Client: What chemical problem does this site on an archaeal DUF296 domain-containing protein pose for a nanobody?

Target: MMHKKEGNMVFAKFDKGEDLFESILKLLDIYGIRGGTVLSGIGMLRDFEIGYFNGKEYEKKFVERNHELVALHGSISEDEPRLHLHAGLAGPDHVIIGGHLFGGKVDPLLEITIVVSSFPMKRVYNDKTNLKELSF

Starting nanobody: QVQLQESGGGLVQAGGSLRLSCAASGRTFTGYAMAWFRQTPGKEREFVAAITGYGGKTLYADSVKGRLTISRGNAKNTVSLQMNVLKPDDTAVYYCAAQYPSGLAGYDYWGQGTQVTVSS

Predicted starting complex, target first:
Amino acid sequence: MMHKKEGNMVFAKFDKGEDLFESILKLLDIYGIRGGTVLSGIGMLRDFEIGYFNGKEYEKKFVERNHELVALHGSISEDEPRLHLHAGLAGPDHVIIGGHLFGGKVDPLLEITIVVSSFPMKRVYNDKTNLKELSF
Amino acid sequence: QVQLQESGGGLVQAGGSLRLSCAASGRTFTGYAMAWFRQTPGKEREFVAAITGYGGKTLYADSVKGRLTISRGNAKNTVSLQMNVLKPDDTAVYYCAAQYPSGLAGYDYWGQGTQVTVSS
């Protein structure tokens, strides 16, 4: 990967074969990121997993073939889970599928922008939603 | 298919040691938070130890702090629990668990468990 930080923004390009989540987590460690937003992500992902939260659990779908990443957004926290990402992905028929993103491998490239907050962000479990919710 | 498999349980005398291991298969767990939980009959599953998906930060339940050590070998796709100065109260089934970096609903994968029995 290549990356640079300018002010409170991190710009990165991930290369073919890199794991998306591992690559983002590496940037969080390099720059000491304790909270923020994945503002934008474009490129392509393969071997990706998307989900829909049904109120109790995630209904997941795995897709092997690389898709055009037309949207990637989310939040970053200091504590686990560090990433909350949603994606829109277009196949060769240009139909967009998407949801909660659980994983994916870069193929052939992915370009990402992260906005870094000056304060820490947390994940706090809420019994009413059965989810760890962003808190700050 | 993603699976977690615990090993290393058994019978040990009080004051003794065991090393539990959890092997992941079906995918690489680099970037996943990993944890150990334990359960005794008639009680709820209790948190023991966790290690972050990146950076190797650890968290321990107060009842085990200083006696148990969690570690991970990402190259071997494993997590371990070194258990020292074992007490009869540590007798339980120990479960390995993994959480996606984006797993908002808690731990996504669980092992089958391994029995640890500490005799006086």
């Amino acid at each position: 990967m290549m990356h640079k930080k300018e002010g409170n923004m991190v710009f990165a390009k991930f290369d073919k074969g890199e794991d998306l989540f591992e690559s983002i987590l590496k940037l969080l460690d390099i720059y000491g990121i304790r909270g923020g937003t994945v503002l934008s992500g474009i490129g392509m992902l393969r071997d990706f997993e998307i989900g829909y939260f049904n109120g109790k659990e995630y209904e997941k779908k795995f897709v092997e073939r690389n898709h055009e990443l037309v949207a990637l957004h989310g939040s970053i926290s200091e504590d686990e889970p560090r990433l909350h990402l949603h994606a829109g992905l277009a196949g060769p028929d240009h139909v967009i599928i998407g949801g909660h993103l659980f994983g994916g491998k870069v193929d052939p490239l992915l370009e990402i922008t992260i906005v870094v907050s000056s304060f820490p962000m947390k994940r706090v479990y809420n019994d009413k939603t059965n989810l760890k919710e962003l808190s700050f | 298919q993603v699976q977690l498999q615990e090993s290393g349980g058994g019978l040990v005398q009080a004051g003794g040691s065991l090393r539990l291991s959890c092997a992941a298969s079906g995918r690489t767990f680099t970037g996943y938070a990993m944890a150990w939980f334990r359960q005794t009959p008639g009680k709820e599953r209790e948190f023991v130890a966790a290690i972050t998906g990146y950076g190797g930060k650890t968290l321990y339940a107060d009842s085990v702090k200083g006696r148990l050590t969690i570690s991970r070998g990402n190259a071997k796709n494993t997590v371990s629990l070194q258990m020292n100065v074992l007490k009869p109260d540590d007798t339980a089934v120990y479960y390995c668990a993994a959480q996606y970096p984006s797993g908002l609903a808690g731990y996504d994968y669980w092992g089958q468990g391994t029995q640890v029995t500490v005799s006086s």

Consultant: It mixes oily side chains with charged ones, so a binder must cover the former without burying the latter unpartnered. The nanobody's CDR3 loop lies against target Phe21, Leu25 and Phe102, with Glu49, Lys60 and Glu80 around it. All structures and binding effects here are computed, not measured. Numbering is sequential along each chain.

Client: Does tyrosine 54 to alanine, in CDR2, help or hurt?

Consultant: It hurts predicted binding. The ring rests on target Leu25, Lys26 and Asp29, whereas alanine only grazes Glu80, probably leaving that helix uncovered.

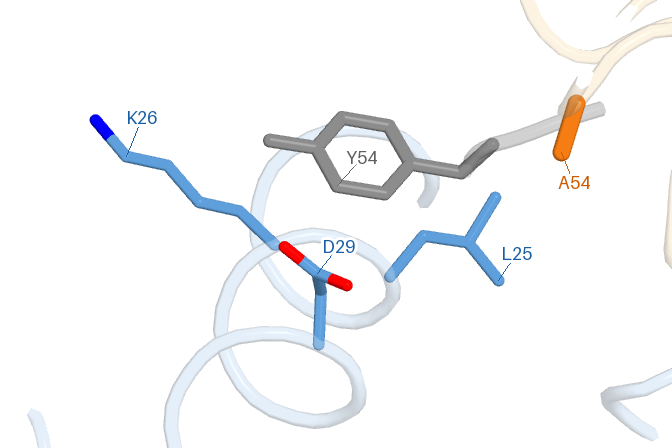
Tyrosine 54 to alanine beside target Leu25, Lys26 and Asp29, with the old side chain gray, the new one orange and target residues blue. Only one of the repeated predictions is pictured each time, with dashes for its possible hydrogen bonds; the description keeps to bonds found in a majority of the models.

Client: Would tyrosine 54 to histidine, with leucine 104 to isoleucine in CDR3, hold the target more firmly?

Consultant: No, less firmly, by prediction. Leu104 ordinarily touches target Pro81, His84 and His100. This candidate has no reliable pose, so contacts cannot apportion blame.

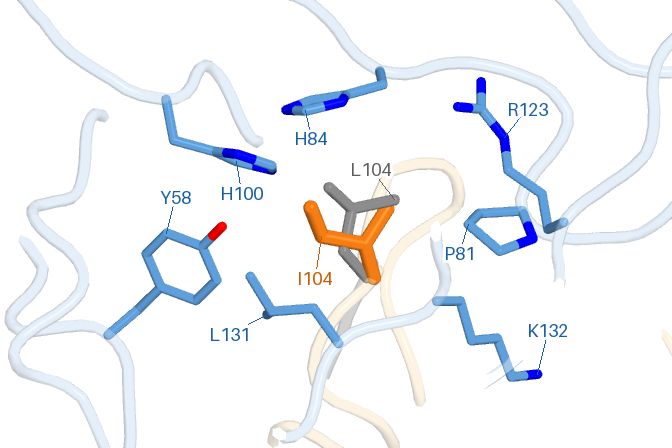
Leucine 104 to isoleucine near target Pro81, His84 and His100.

Client: I'm considering threonine 28 to asparagine in CDR1 with tyrosine 100 to asparagine in CDR3. Better or worse?

Consultant: Better; predicted binding improves, and this becomes the parent sequence. Position 28 just brushes target Glu22 either way. Asn100 gives up tyrosine's hydrogen bond to target Glu49 for one to the backbone of Phe102, and binder Ser102 gains bonds to target Leu85 and His100. A smaller residue may seat the loop better, though neither edit is isolated.

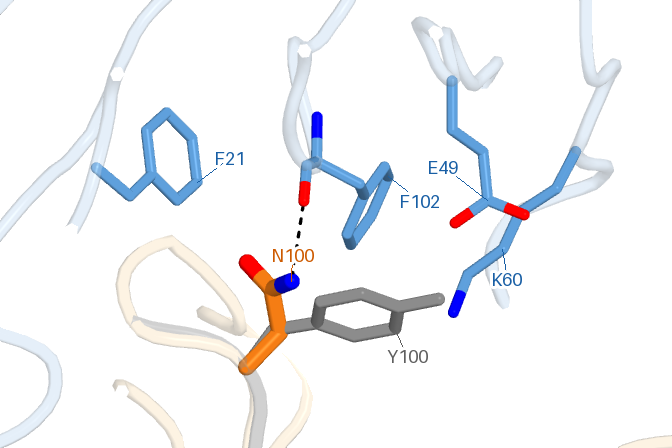
Tyrosine 100 to asparagine near target Glu49 and Phe102.

Client: Is binding diminished by glycine 53 to asparagine with proline 101 to glutamine?

Consultant: Yes, greatly, in the prediction, and no convincing pose emerges. Gly53's backbone normally bonds to target Glu80. Pro101 nestles against target Phe21, Leu25 and Leu83, pairing its backbone with Arg82 and Leu83. Flexible, polar glutamine plausibly suits that oily spot poorly, but either edit could be responsible.

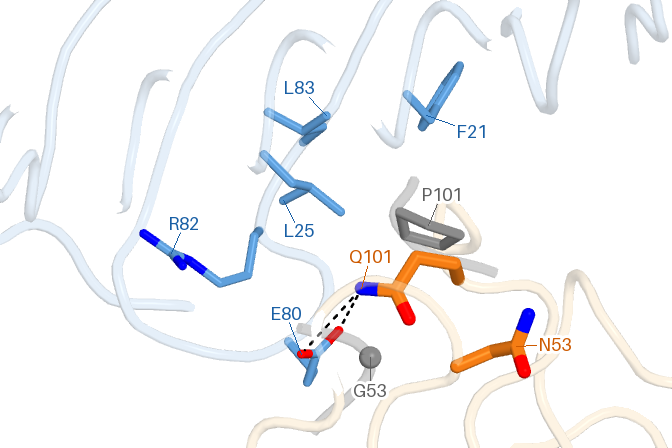
Proline 101 to glutamine and glycine 53 to asparagine near target Phe21, Leu25, Glu80 and Leu83.

Client: Does threonine 30 to serine, in CDR1, make it bind better?

Consultant: No, predicted binding stays about the same. Serine still touches target Glu22 but lacks threonine's hydrogen bond, which apparently matters little. Thr30 stays.

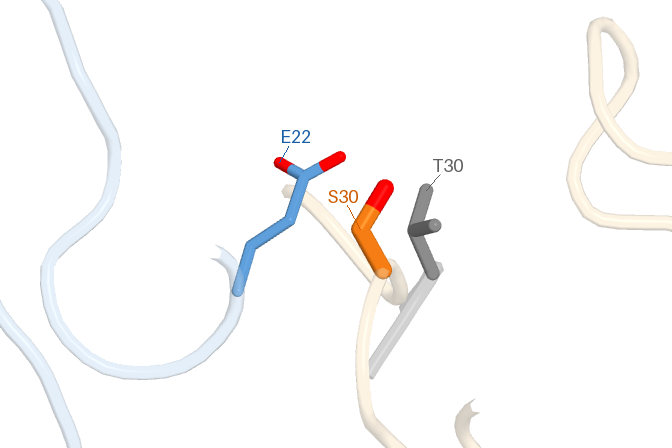
Threonine 30 to serine beside target Glu22.

Client: Is serine 102 to aspartate with leucine 104 to glycine an improvement or a regression?

Consultant: A large predicted regression, with a different pose. Ser102 fits against target Phe21 and Leu83, bonding to Leu85, His100 and Leu101; aspartate finds no lasting contact. Gly104 pairs with the backbone of target Ser118 instead of Lys132. Burying a charge and removing leucine's packing could both contribute.

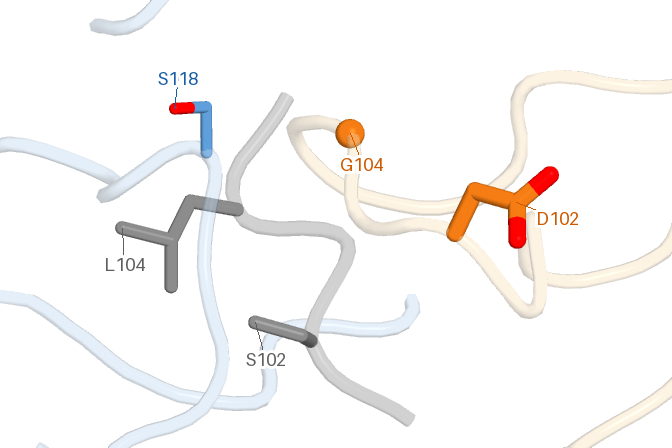
Leucine 104 to glycine and serine 102 to aspartate near target Ser118, with the old binder laid onto the new pose.

Client: Does glutamine 99 to lysine with leucine 104 to proline help or hurt?

Consultant: It hurts predicted binding badly, leaving no trustworthy pose. Gln99 normally leans on target Pro81. Proline has no backbone NH and could disrupt position 104's pairing with target Lys132, although the lysine edit may also matter.

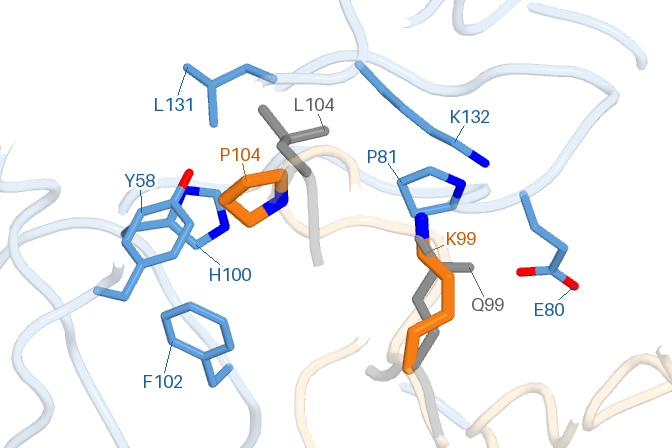
Leucine 104 to proline and glutamine 99 to lysine near target Pro81 and Lys132, with the variant laid onto the earlier pose.

Client: Would leucine 104 to isoleucine alone hold more firmly?

Consultant: No, the expected grip is about the same, so leucine stays. Isoleucine keeps target His84, His100 and the Lys132 backbone bond, trading Arg123 for Pro81 and Leu131. Either hydrophobic shape seems to fit.

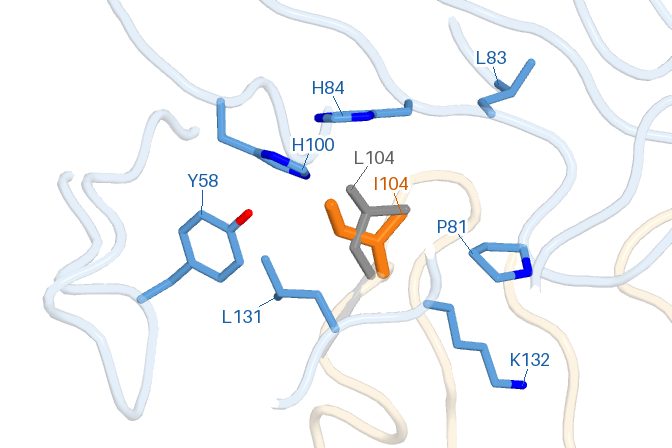
Leucine 104 to isoleucine among target Pro81, His84, His100, Leu131 and Lys132.

Client: And tyrosine 54 to histidine alone, better or worse?

Consultant: Better, by prediction, making it the parent sequence. His54 leaves the target helix and bonds through its backbone to Glu80. Binder Arg27 gains a bond to target Phe102's backbone, and Gln1 reaches Phe62. Since alanine also leaves the helix yet fares worse, the gain may lie in this resettling.

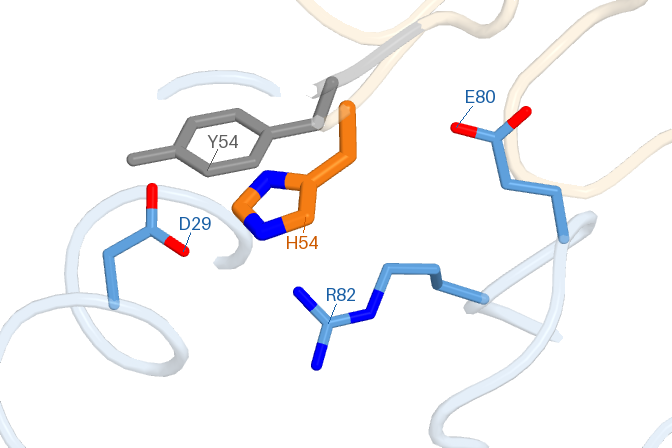
Tyrosine 54 to histidine near target Asp29, Glu80 and Arg82, with the old binder laid onto the new pose.

Client: Does aspartate 108 to glutamate, in CDR3, diminish binding?

Consultant: Yes, the prediction drops. Asp108 touches target Phe102 and bonds through its backbone to Lys60. The longer glutamate forms a salt bridge with Lys60 instead, but the recent Arg27 and Gln1 contacts vanish. The ion pair apparently cannot repay those losses.

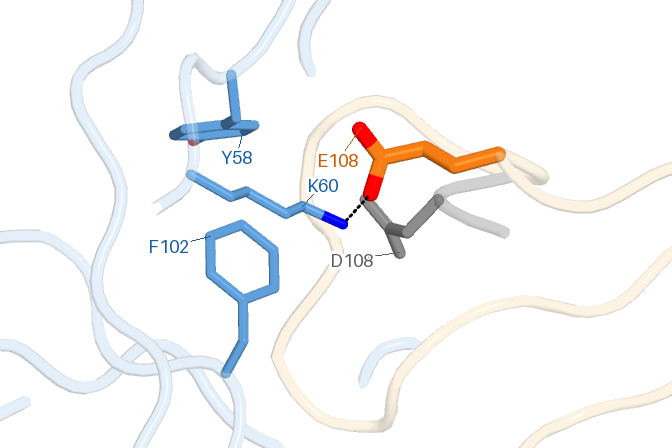
Aspartate 108 to glutamate near target Lys60 and Phe102.

Client: Does asparagine 100 to threonine with leucine 104 to isoleucine improve binding?

Consultant: Yes, predicted binding rises, and both edits enter the parent sequence. Thr100 loses the bond to target Phe102's backbone but packs against both Phe21 and Phe102, rings that should suit its methyl group. Ile104 retains target His84 and Lys132 while losing His100 and Leu131. Its earlier neutrality points toward threonine, though the background has changed.

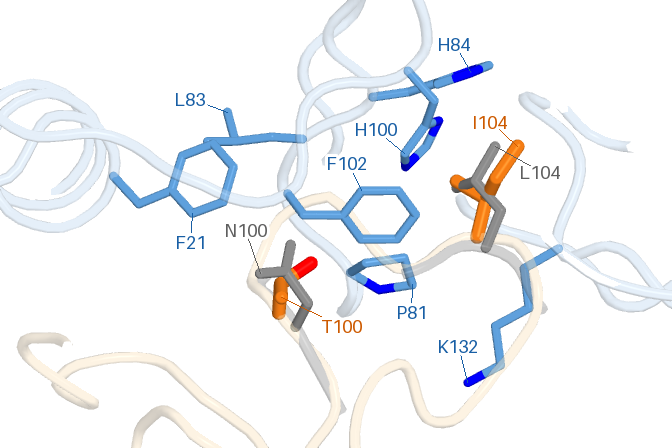
Asparagine 100 to threonine and leucine 104 to isoleucine near target Phe21, His84, Phe102 and Lys132.

Client: Is threonine 30 to asparagine with proline 101 to lysine an improvement or a regression?

Consultant: A severe predicted regression, without a dependable pose. Thr30 normally bonds to target Glu22, but I suspect lysine more, since it would bring charge to the oily patch under Pro101. The pairing leaves that unproven.

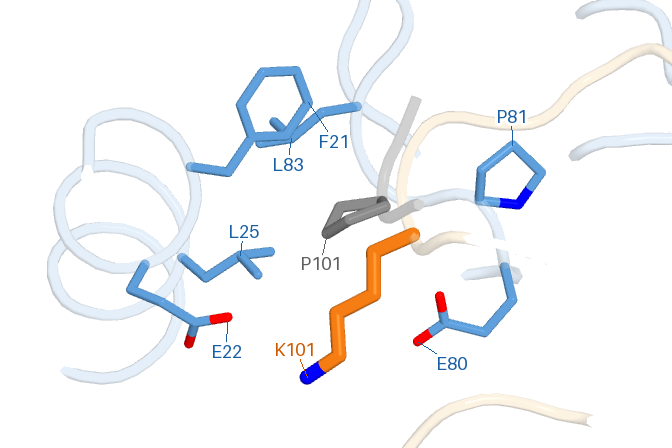
Proline 101 to lysine near target Phe21, Leu25 and Leu83.

Client: Does tyrosine 32 to arginine, in CDR1, help or hurt?

Consultant: It hurts considerably, in the prediction. Tyrosine only skims target Phe21 and Phe102, and arginine only skims Glu22 and Leu25, yet binder Asn28 and Thr30 lose their hydrogen bonds to Glu22. The ring may support the loop's shape.

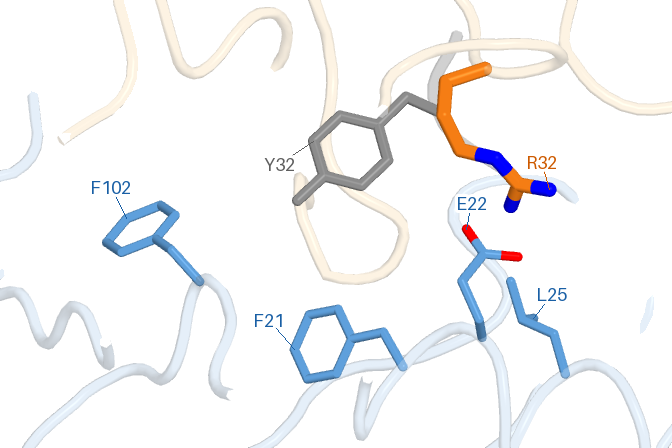
Tyrosine 32 to arginine near target Phe21, Glu22, Leu25 and Phe102.

Client: Would asparagine 28 to threonine with glycine 53 to tryptophan hold more firmly?

Consultant: No, about as firmly, by prediction, so neither is kept. Thr28 touches target Asp19 and Glu22 without asparagine's hydrogen bond. Trp53 preserves the backbone bond to target Glu80, suggesting room for bulk there.

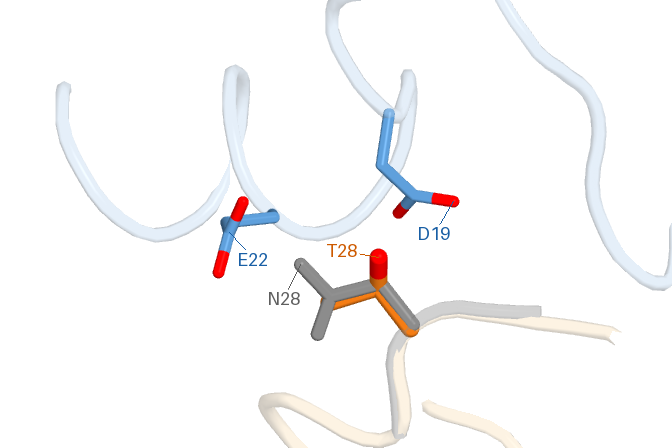
Asparagine 28 to threonine beside target Asp19 and Glu22.

Client: What about glycine 31 to threonine in CDR1 with tyrosine 109 to phenylalanine in CDR3, better or worse?

Consultant: Much worse; predicted binding falls. Thr31 presses on target Leu25, which glycine hardly reaches, while binder Arg27, Asn28 and Thr30 each lose contact with a partner. Phe109 touches target Glu49 and Lys60 but lacks the hydroxyl for bonding to Glu49. Either crowding in CDR1 or that missing bond could explain it.

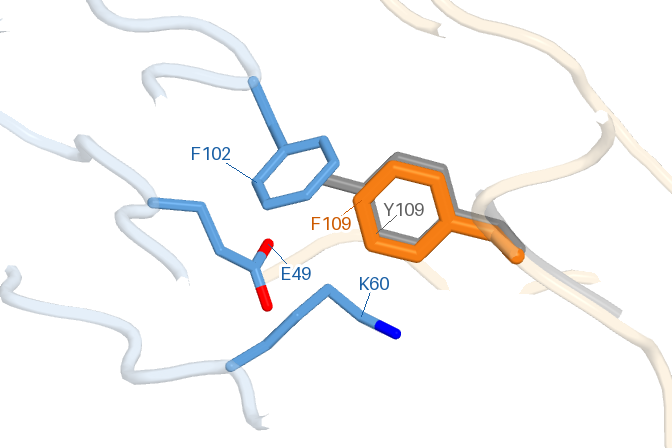
Tyrosine 109 to phenylalanine near target Glu49, Lys60 and Phe102.

Client: Which design comes out best?

Consultant: The one carrying threonine 28 to asparagine, tyrosine 54 to histidine, tyrosine 100 to threonine and leucine 104 to isoleucine. It is predicted to bind far better than the start, with a confidently modelled interface. His54 and Ile104 together fare worse in the starting sequence, so context evidently matters.

Final nanobody: QVQLQESGGGLVQAGGSLRLSCAASGRNFTGYAMAWFRQTPGKEREFVAAITGHGGKTLYADSVKGRLTISRGNAKNTVSLQMNVLKPDDTAVYYCAAQTPSGIAGYDYWGQGTQVTVSS

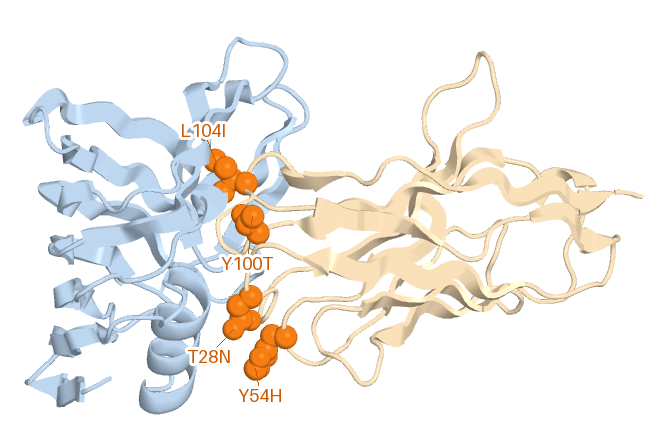
The final complex, with the target pale blue, the binder pale orange and side chains that differ from the start as orange spheres.

Client: So what does this target want?

Consultant: The predictions favor a compact, uncharged CDR3 center: threonine at 100 against target Phe21 and Phe102, proline at 101 on Phe21, Leu25 and Leu83, and serine at 102 bonding to the target's backbone. Position 104 suits leucine or isoleucine, with its backbone paired to target Lys132. Around these, they favor histidine at 54, aspartate at 108, tyrosine at 32 and, less certainly, Gly31 and Tyr109. Positions 28, 30 and 53 appear more tolerant.

They disfavor alanine at 54, arginine at 32 and glutamate at 108. Candidates with new charges at 99, 101 or 102, glutamine at 101, or glycine or proline at 104 also fare badly, though that evidence comes only from paired edits.